Substitutions in a helical minibinder against RecX

The binder covers a surface near the C-terminal end of the target, the regulatory protein RecX from Eubacteriales. Helices and adjoining loops there present a mix of basic, nonpolar and aromatic side chains. All structures and effects on binding described here come from computation, and none from experiment.

Target sequence: MDIKDTALKYLASRARTRGEMAKHLREKGFEQEEIQETIQRLEQLHYLDDMDYCLRYFEYAFGKGRGTLRAKRELEEKGVSREIIQIAFEEYEAEESELERARQQAAKIAAGKEPDRKLMGKIGRRLTTMGYSSDVIYQVIGSYMRNDYE

Starting binder sequence: MTEREEFERRDRELRDQFKALADAYKEFKKRAAGATSAEEKAANAEEKQRFDERFDYLVEEFFRLRQ

Modelled complex:
Amino acid sequence: MDIKDTALKYLASRARTRGEMAKHLREKGFEQEEIQETIQRLEQLHYLDDMDYCLRYFEYAFGKGRGTLRAKRELEEKGVSREIIQIAFEEYEAEESELERARQQAAKIAAGKEPDRKLMGKIGRRLTTMGYSSDVIYQVIGSYMRNDYE
Amino acid sequence: MTEREEFERRDRELRDQFKALADAYKEFKKRAAGATSAEEKAANAEEKQRFDERFDYLVEEFFRLRQ
Repeated sequence: MDIKDTALKYLASRARTRGEMAKHLREKGFEQEEIQETIQRLEQLHYLDDMDYCLRYFEYAFGKGRGTLRAKRELEEKGVSREIIQIAFEEYEAEESELERARQQAAKIAAGKEPDRKLMGKIGRRLTTMGYSSDVIYQVIGSYMRNDYE
Repeated sequence: MTEREEFERRDRELRDQFKALADAYKEFKKRAAGATSAEEKAANAEEKQRFDERFDYLVEEFFRLRQ
């Protein structure tokens, strides 16, 4: 099977990044020069579009309650360049701020309980794993100090 | 030096400590995900407990600083 047929079959199930395609074609035994030529052609034909992939991925990841650090790292792992990820993030129009998302996740972790200091530690650990910045987490914990302002 | 300047200095230090702990915890979680043996899992549970204690300590310092 030639490289073009292999690439098109790989695209049939879902959108792919340039990096995912390159890895797939390498695993199938194609030569690097042929892989690069194929990827350039697929990009010209709009079958590969890392910018669009990032915008859709941010919508997905943030909808799952993930923070920005994790979403960017996952895109890097999928083989998207840091430059494209940054440009896509700057163009992405989020409905909620990262802080607002972090507060929502903290409320879910608290499960309706008034957080004591131990639960706030758990919130910090969970938000860290979810990919929120330490600055955002610090602000979320601080908001529980100010719960009297309601 | 004023009390406000001392608070801000201590708060910046605490923020830096939170960042360092969060970074270390993330790296720990990545390592721990690959554990297969009972010995590895037990060691990871002990290390997780130390992380839990450090997070609890930093939260206590957060509240103490704001008293």

The binder has 67 residues and meets the target with two helices, so any residue numbered above 100 belongs to the target. Each mutant is made from, and compared with, the working design, meaning the best so far. At first this is the starting binder.

1. Q: Is the predicted effect of R15F with F63E on affinity positive, negative, or null? A: Strongly negative. In the working design, Arg15 on the first helix forms a salt bridge with target Asp135 and rests against Tyr138, while Phe63 on the second lies against Arg117, Met120 and Met145. The mutant cannot be placed reliably on the target. Putting a carboxylate beside two methionines is plausibly costly, but the loss could come from either substitution.

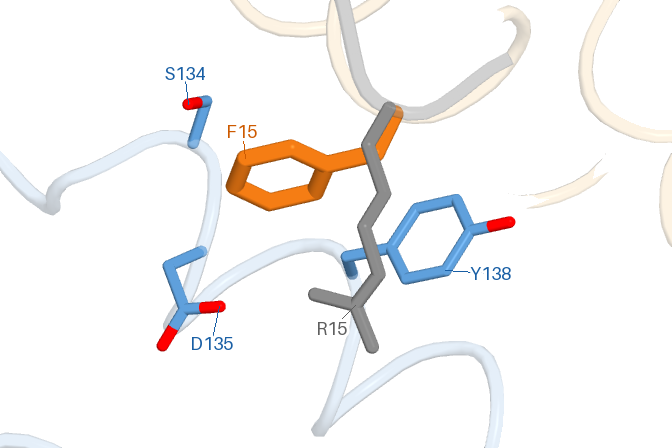
R15F overlaid on the working design's pose, with the old side chain gray, the new one orange, and target Ser134, Asp135 and Tyr138 blue. The close-ups each come from a single predicted structure, whose polar contacts are dashed; the text follows the consensus of the predictions, so the two can differ.

2. Q: Does F18W make this a weaker predicted binder of the target? A: Yes, weaker. Phe18, on the first helix, sits against target Tyr138 and Ile141. With tryptophan there, the model settles on no dependable arrangement, so contacts offer no explanation. The larger ring may fit poorly among its present neighbours.

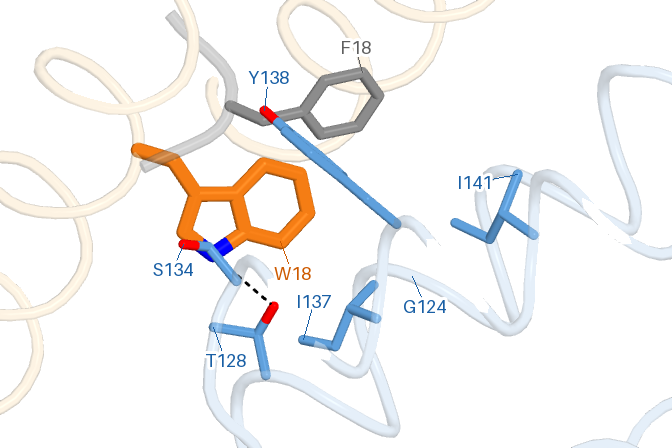
F18W with target Thr128, Ile137, Tyr138 and Ile141.

3. Q: In what direction, if any, would R66E move predicted binding? A: Sharply downward. Arg66, at the end of the second helix, leans on target Met145, and the mutant's position on the target is uncertain. Glutamate is shorter and oppositely charged, so either the lost reach or the new charge may be responsible.

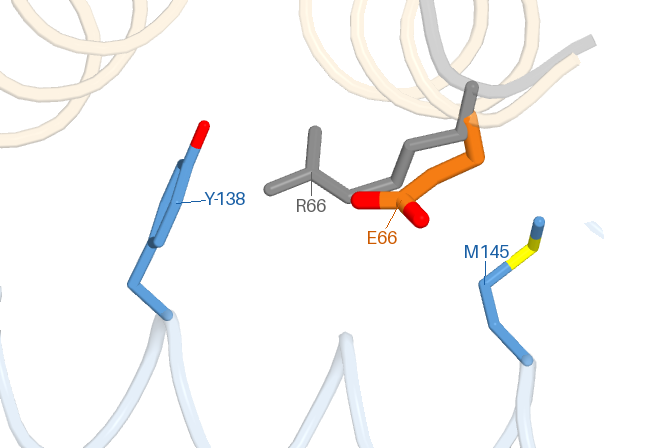
R66E overlaid on the working design's pose, near target Tyr138 and Met145.

4. Q: Is F18Y with Y25F expected to be affinity-enhancing or affinity-reducing? A: Expected to be greatly reducing. Phe18 meets target Tyr138 and Ile141, and Tyr25, two turns along the same helix, lies against Arg125. The pair adds a hydroxyl to one ring and removes it from the other, and no trustworthy complex results. A hydroxyl beside Ile141 may lack a hydrogen-bond partner, though this mutant cannot separate the two changes.

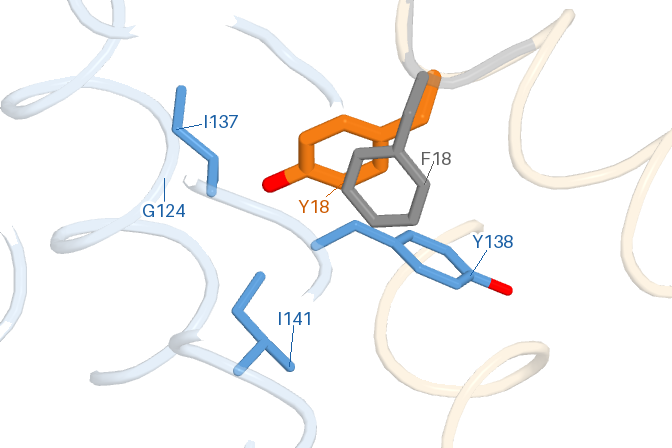
F18Y overlaid on the working design's pose, near target Ile137, Tyr138 and Ile141.

5. Q: Is the modelled effect of F63S on affinity positive, negative, or null? A: Negative, by a wide margin. The Phe63 ring covers target Met120, Met145 and Arg117, whereas the serine mutant has no well-defined binding mode. A small polar side chain presumably leaves this largely nonpolar patch uncovered. Losing the ring is damaging even without adding a charge.

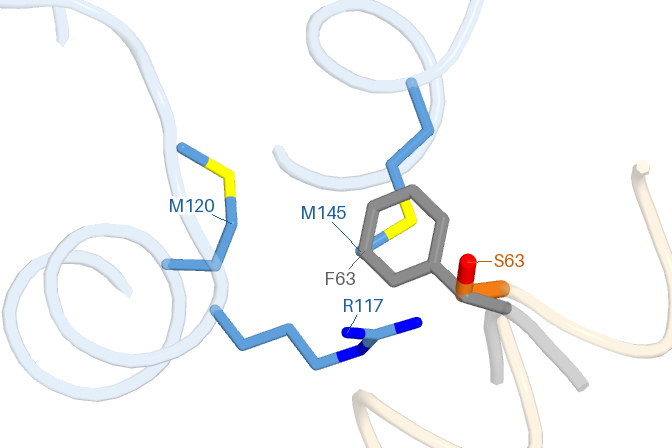
F63S with target Arg117, Met120 and Met145.

6. Q: Does F18W with A22I weaken predicted binding? A: No, it is predicted to be much stronger. Ala22, on the first helix, only grazes target Thr128, but Ile22 fits against Thr128, Ser134 and Ile137. Trp18 keeps the contacts with Tyr138 and Ile141. Elsewhere, binder Phe7 reaches Tyr149, Tyr25 reaches Thr128, and Asp11 gains a backbone hydrogen bond with Tyr138. Since F18W alone is unfavorable, A22I makes the difference here, probably by filling space that alanine leaves empty. Ile22 is not tested beside Phe18. Both substitutions enter the working design.

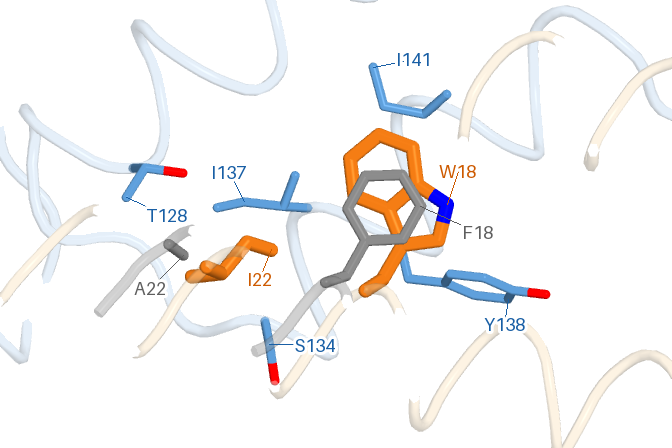
F18W and A22I with target Thr128, Ser134, Ile137, Tyr138 and Ile141.

7. Q: Which way, if any, would F7G move computed binding? A: No clear direction; it stays about put. Phe7, early in the first helix, touches Tyr149 in the target's tail, and glycine makes no lasting contact. This peripheral pairing of rings appears to contribute little. The working design keeps Phe7.

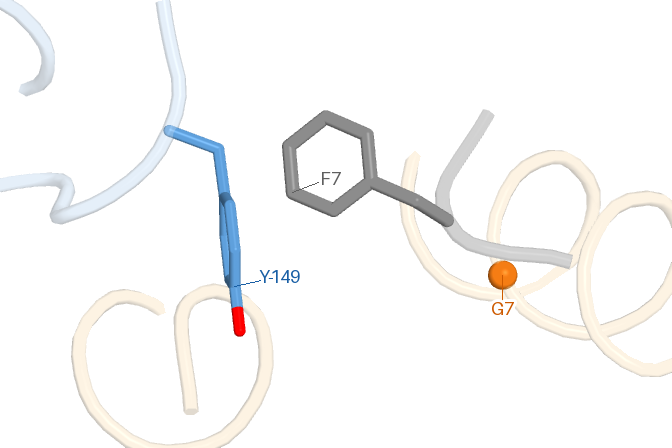
F7G with target Tyr149.

8. Q: Is F7L with D11N expected to enhance or reduce affinity? A: Expected to reduce it. Leu7 loses the contact that Phe7 makes with target Tyr149. One turn along, Asp11 lies against Tyr138 and hydrogen-bonds to it, whereas Asn11 hardly reaches it. Because glycine is tolerated at position 7, D11N is the likelier cause, perhaps because an amide accepts hydrogen bonds less well than a carboxylate.

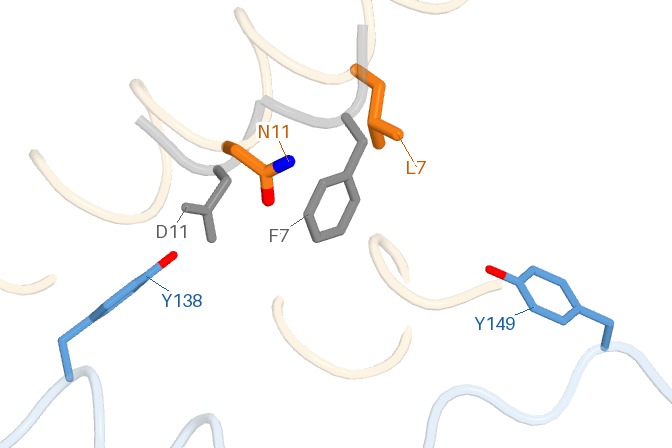
D11N and F7L with target Tyr138 and Tyr149.

9. Q: Is the predicted effect of L14K with K19E positive, negative, or null? A: Heavily negative. On the first helix, Leu14 rests against target Tyr138 and Lys19 against Ser134. The mutant yields no reliable docking. Lys14 would bring a charge to a nonpolar contact, and Glu19 could be repelled by nearby target Asp135, but neither is tested alone.

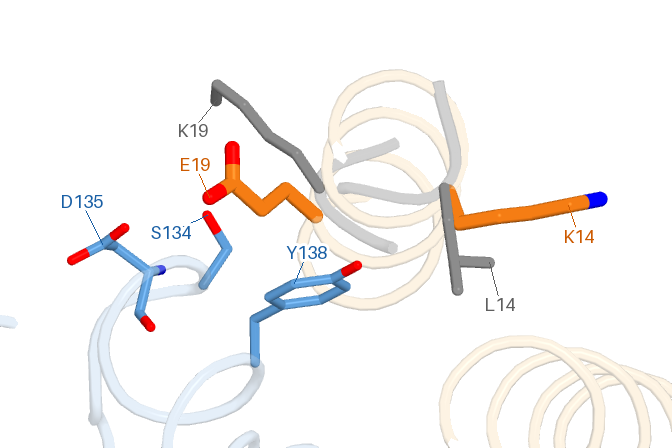
K19E and L14K overlaid on the working design's pose, near target Ser134, Asp135 and Tyr138.

10. Q: Does E3Y with L14F make a weaker binder in the model? A: Yes, predicted binding is weaker. Position 3, near the binder's N-terminus, has no steady contact as either residue. Phe14 meets target Tyr138 as leucine does, and Trp18 gains Ile137. However, Asp11 loses its packing and backbone hydrogen bond with Tyr138, and Arg15 loses its salt bridge to Asp135. The bulkier ring may displace its neighbours around the tyrosine.

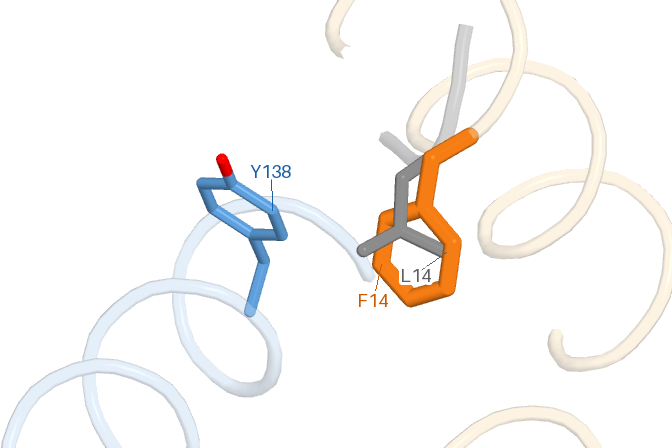
L14F with target Tyr138.

11. Q: In what direction, if any, would W18Y move predicted binding? A: Far downward. Trp18 lies against target Tyr138 and Ile141, and with tyrosine in its place the binder's location becomes uncertain. Being aromatic is evidently not enough. As suspected in mutant 4, a hydroxyl at the ring's tip may suit this nonpolar site badly.

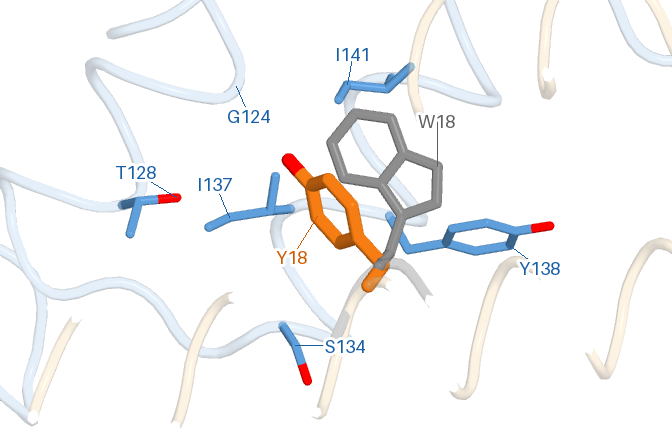
W18Y with target Thr128, Ile137, Tyr138 and Ile141.

12. Q: Is D56E expected to be affinity-enhancing or affinity-reducing? A: Expected to be enhancing. Asp56, on the second helix, touches target Lys118 and forms salt bridges with it and Arg125. Glu56 keeps only the packing against Lys118, while binder Phe55 gains Gly121 and Phe7 loses Tyr149. These contacts do not readily explain the gain, though glutamate generally favors a helix more than aspartate does. D56E joins the working design.

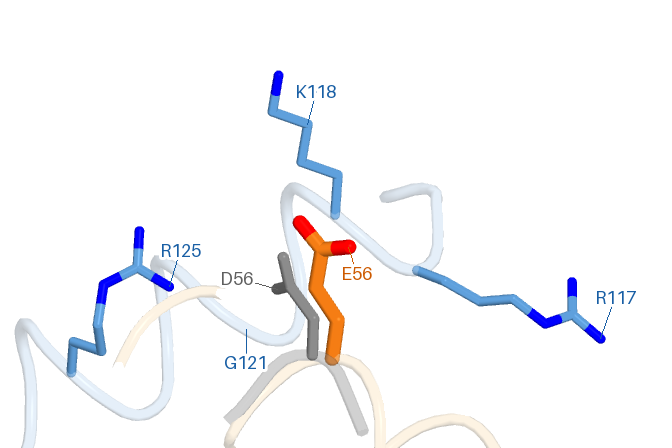
D56E with target Arg117, Lys118, Gly121 and Arg125.

13. Q: Is the computed effect of D52N on affinity positive, negative, or null? A: Essentially null. Asp52, on the second helix, lies against target Arg125 and forms a salt bridge with it. Asn52 stays in contact and makes a hydrogen bond instead, while binder Phe7 picks up Tyr149 and Arg66 picks up Asn147. A neutral polar partner seems to serve Arg125 about as well. The working design retains Asp52.

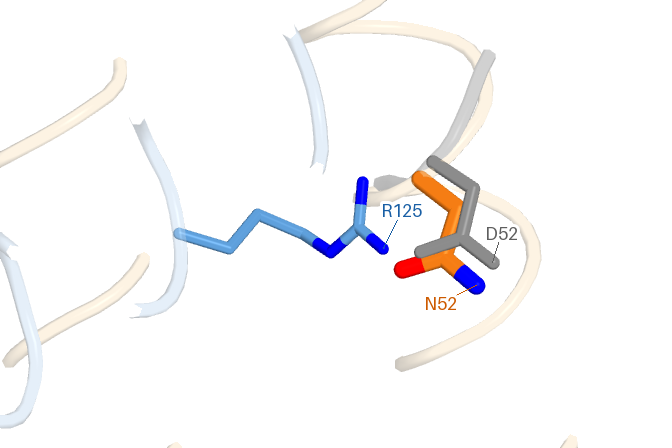
D52N with target Arg125.

14. Q: Does D11A with K29R make this a weaker predicted binder? A: Yes, far weaker. Asp11 hydrogen-bonds to target Tyr138 and rests against it, and Lys29, much further along the first helix, touches Thr129. The mutant finds no convincing position. K29R preserves the charge, whereas D11A removes a hydrogen-bonding group, so suspicion falls on position 11, as in mutant 8, without proof.

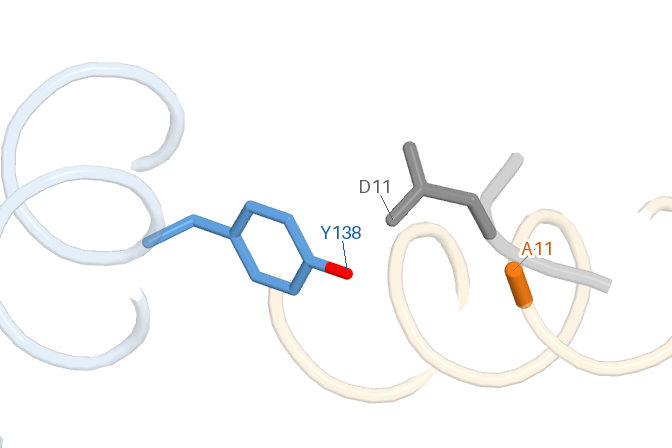
D11A with target Tyr138.

15. Q: Which way, if any, would V59A with F63H move modelled binding? A: Steeply downward. Val59 and Phe63, a turn apart on the second helix, both cover target Arg117 and Met120, and Phe63 also reaches Met145. No dependable complex emerges for the mutant. Alanine is smaller and histidine more polar, so together they probably strip this patch of much of its nonpolar cover.

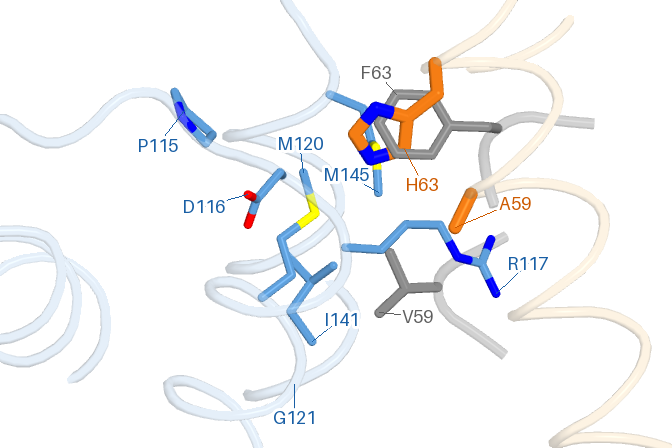
F63H and V59A with target Arg117, Met120, Ile141 and Met145.

16. Q: Is K26R with F62M expected to enhance or reduce affinity? A: Expected to enhance it. Arg26, on the first helix, keeps lysine's contact with target Thr128 and adds a hydrogen bond to the Tyr132 backbone. Met62, on the second, keeps phenylalanine's contacts with Tyr138, Ile141 and Met145 but not Gly142. Binder Arg4 gains a hydrogen bond to the Tyr149 backbone, Phe7 touches Tyr149 and Arg66 touches Asn147, while Asp11 loses its backbone hydrogen bond with Tyr138. Arginine's reach or methionine's flexibility could account for the gain, and both substitutions are carried forward.

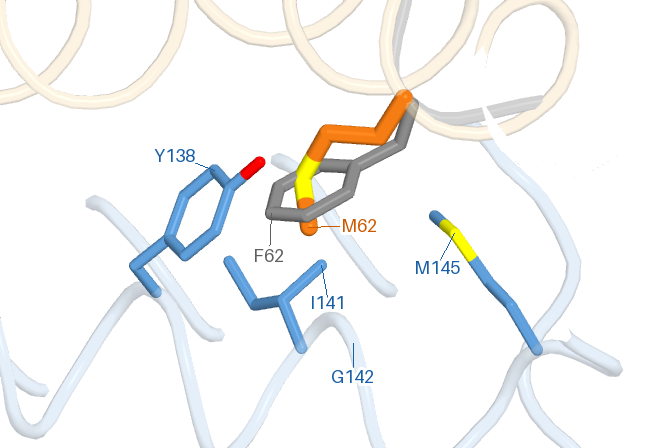
F62M with target Tyr138, Ile141, Gly142 and Met145.

17. Q: Is the predicted effect of F7L with F55L positive, negative, or null? A: Strongly negative. Leu7 again fails to hold target Tyr149. Phe55, on the second helix, spans Gly121, Gly124 and Arg125, and Leu55 loses Gly121. Binder Arg4, Lys29 and Glu56 also lose their contacts, although Trp18 gains Ile137. Given the tolerance of F7G, F55L is the likelier cause: glycines leave a flat stretch of helix that a broad ring may cover better than leucine.

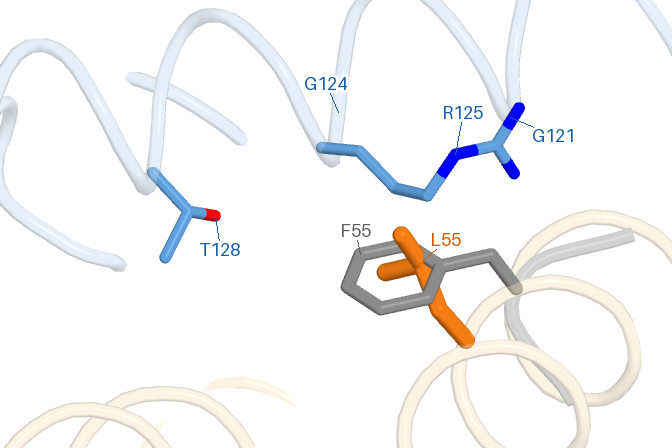
F55L with target Gly121, Gly124, Arg125 and Thr128.

18. Q: Does W18F with R66D weaken predicted binding? A: Yes, greatly. The binder is modelled in a different pose. Phe18 meets target Ile141 and Met145, where Trp18 meets Tyr138 and Ile141. Arg66 lies against Met145 and Asn147 and shares a backbone hydrogen bond with Asp148, but Asp66 instead forms a salt bridge with Arg117 and touches Lys118. The acid may draw the helix end toward these basic residues. That would fit the result with R66E, although W18F could also contribute.

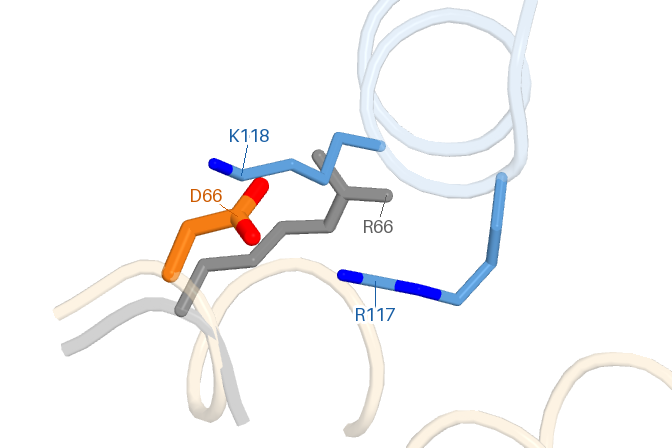
R66D with target Arg117 and Lys118, the old binder overlaid on the new pose.

19. Q: In what direction, if any, would R15K with V59E move predicted binding? A: Far downward. In the working design, Arg15 rests against target Tyr138, and Val59 against Arg117 and Met120. The mutant cannot be positioned with any certainty. Placing a carboxylate against Met120 is the more drastic change, even with Arg117 nearby, but the effect of Lys15 is not separated from it.

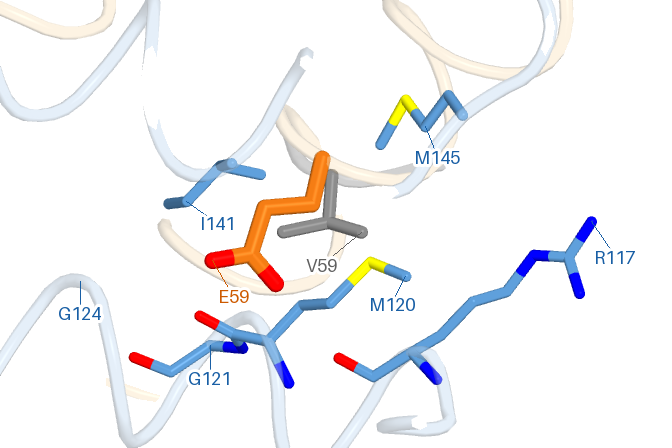
V59E overlaid on the working design's pose, near target Arg117, Met120, Gly121 and Ile141.

The best design overall is mutant 16, which carries F18W, A22I, K26R, D56E and F62M. It is predicted to bind far better than the starting binder, and its modelled interface is well defined.

Final binder sequence: MTEREEFERRDRELRDQWKALIDAYREFKKRAAGATSAEEKAANAEEKQRFDERFEYLVEEMFRLRQ

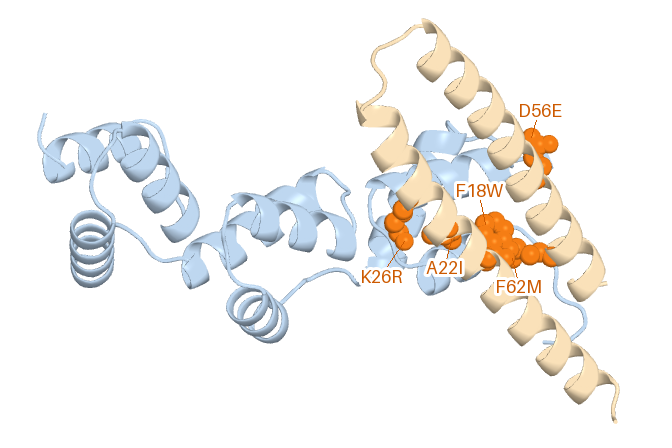
The whole final complex, with the target pale blue, the binder pale orange, and side chains that differ from the start as orange spheres.

On the first helix, the predictions favor nonpolar cover for target Thr128, Ile137, Tyr138 and Ile141, supplied by isoleucine at binder position 22 together with tryptophan at 18. Around Tyr138, they favor keeping leucine at 14 and a hydrogen-bonding aspartate at 11, though the evidence for both comes from paired substitutions.

On the second helix, they favor phenylalanine at 63 over target Met120 and Met145 and, less directly, valine at 59 beside it and a flat ring at 55 over Gly121 and Gly124. Methionine at 62 and arginine at 26 are favored as a pair. Position 56 prefers glutamate to aspartate, and 66 does best as arginine among the residues tried. Position 52 accepts either an acid or an amide facing Arg125, and the ring at 7 appears dispensable.

The predictions argue against tyrosine at 18, tryptophan there while 22 remains alanine, small or polar residues at 59 and 63, and acids at 66. Although this surface carries several basic residues, the models favor close-fitting nonpolar side chains on it more consistently than added negative charge.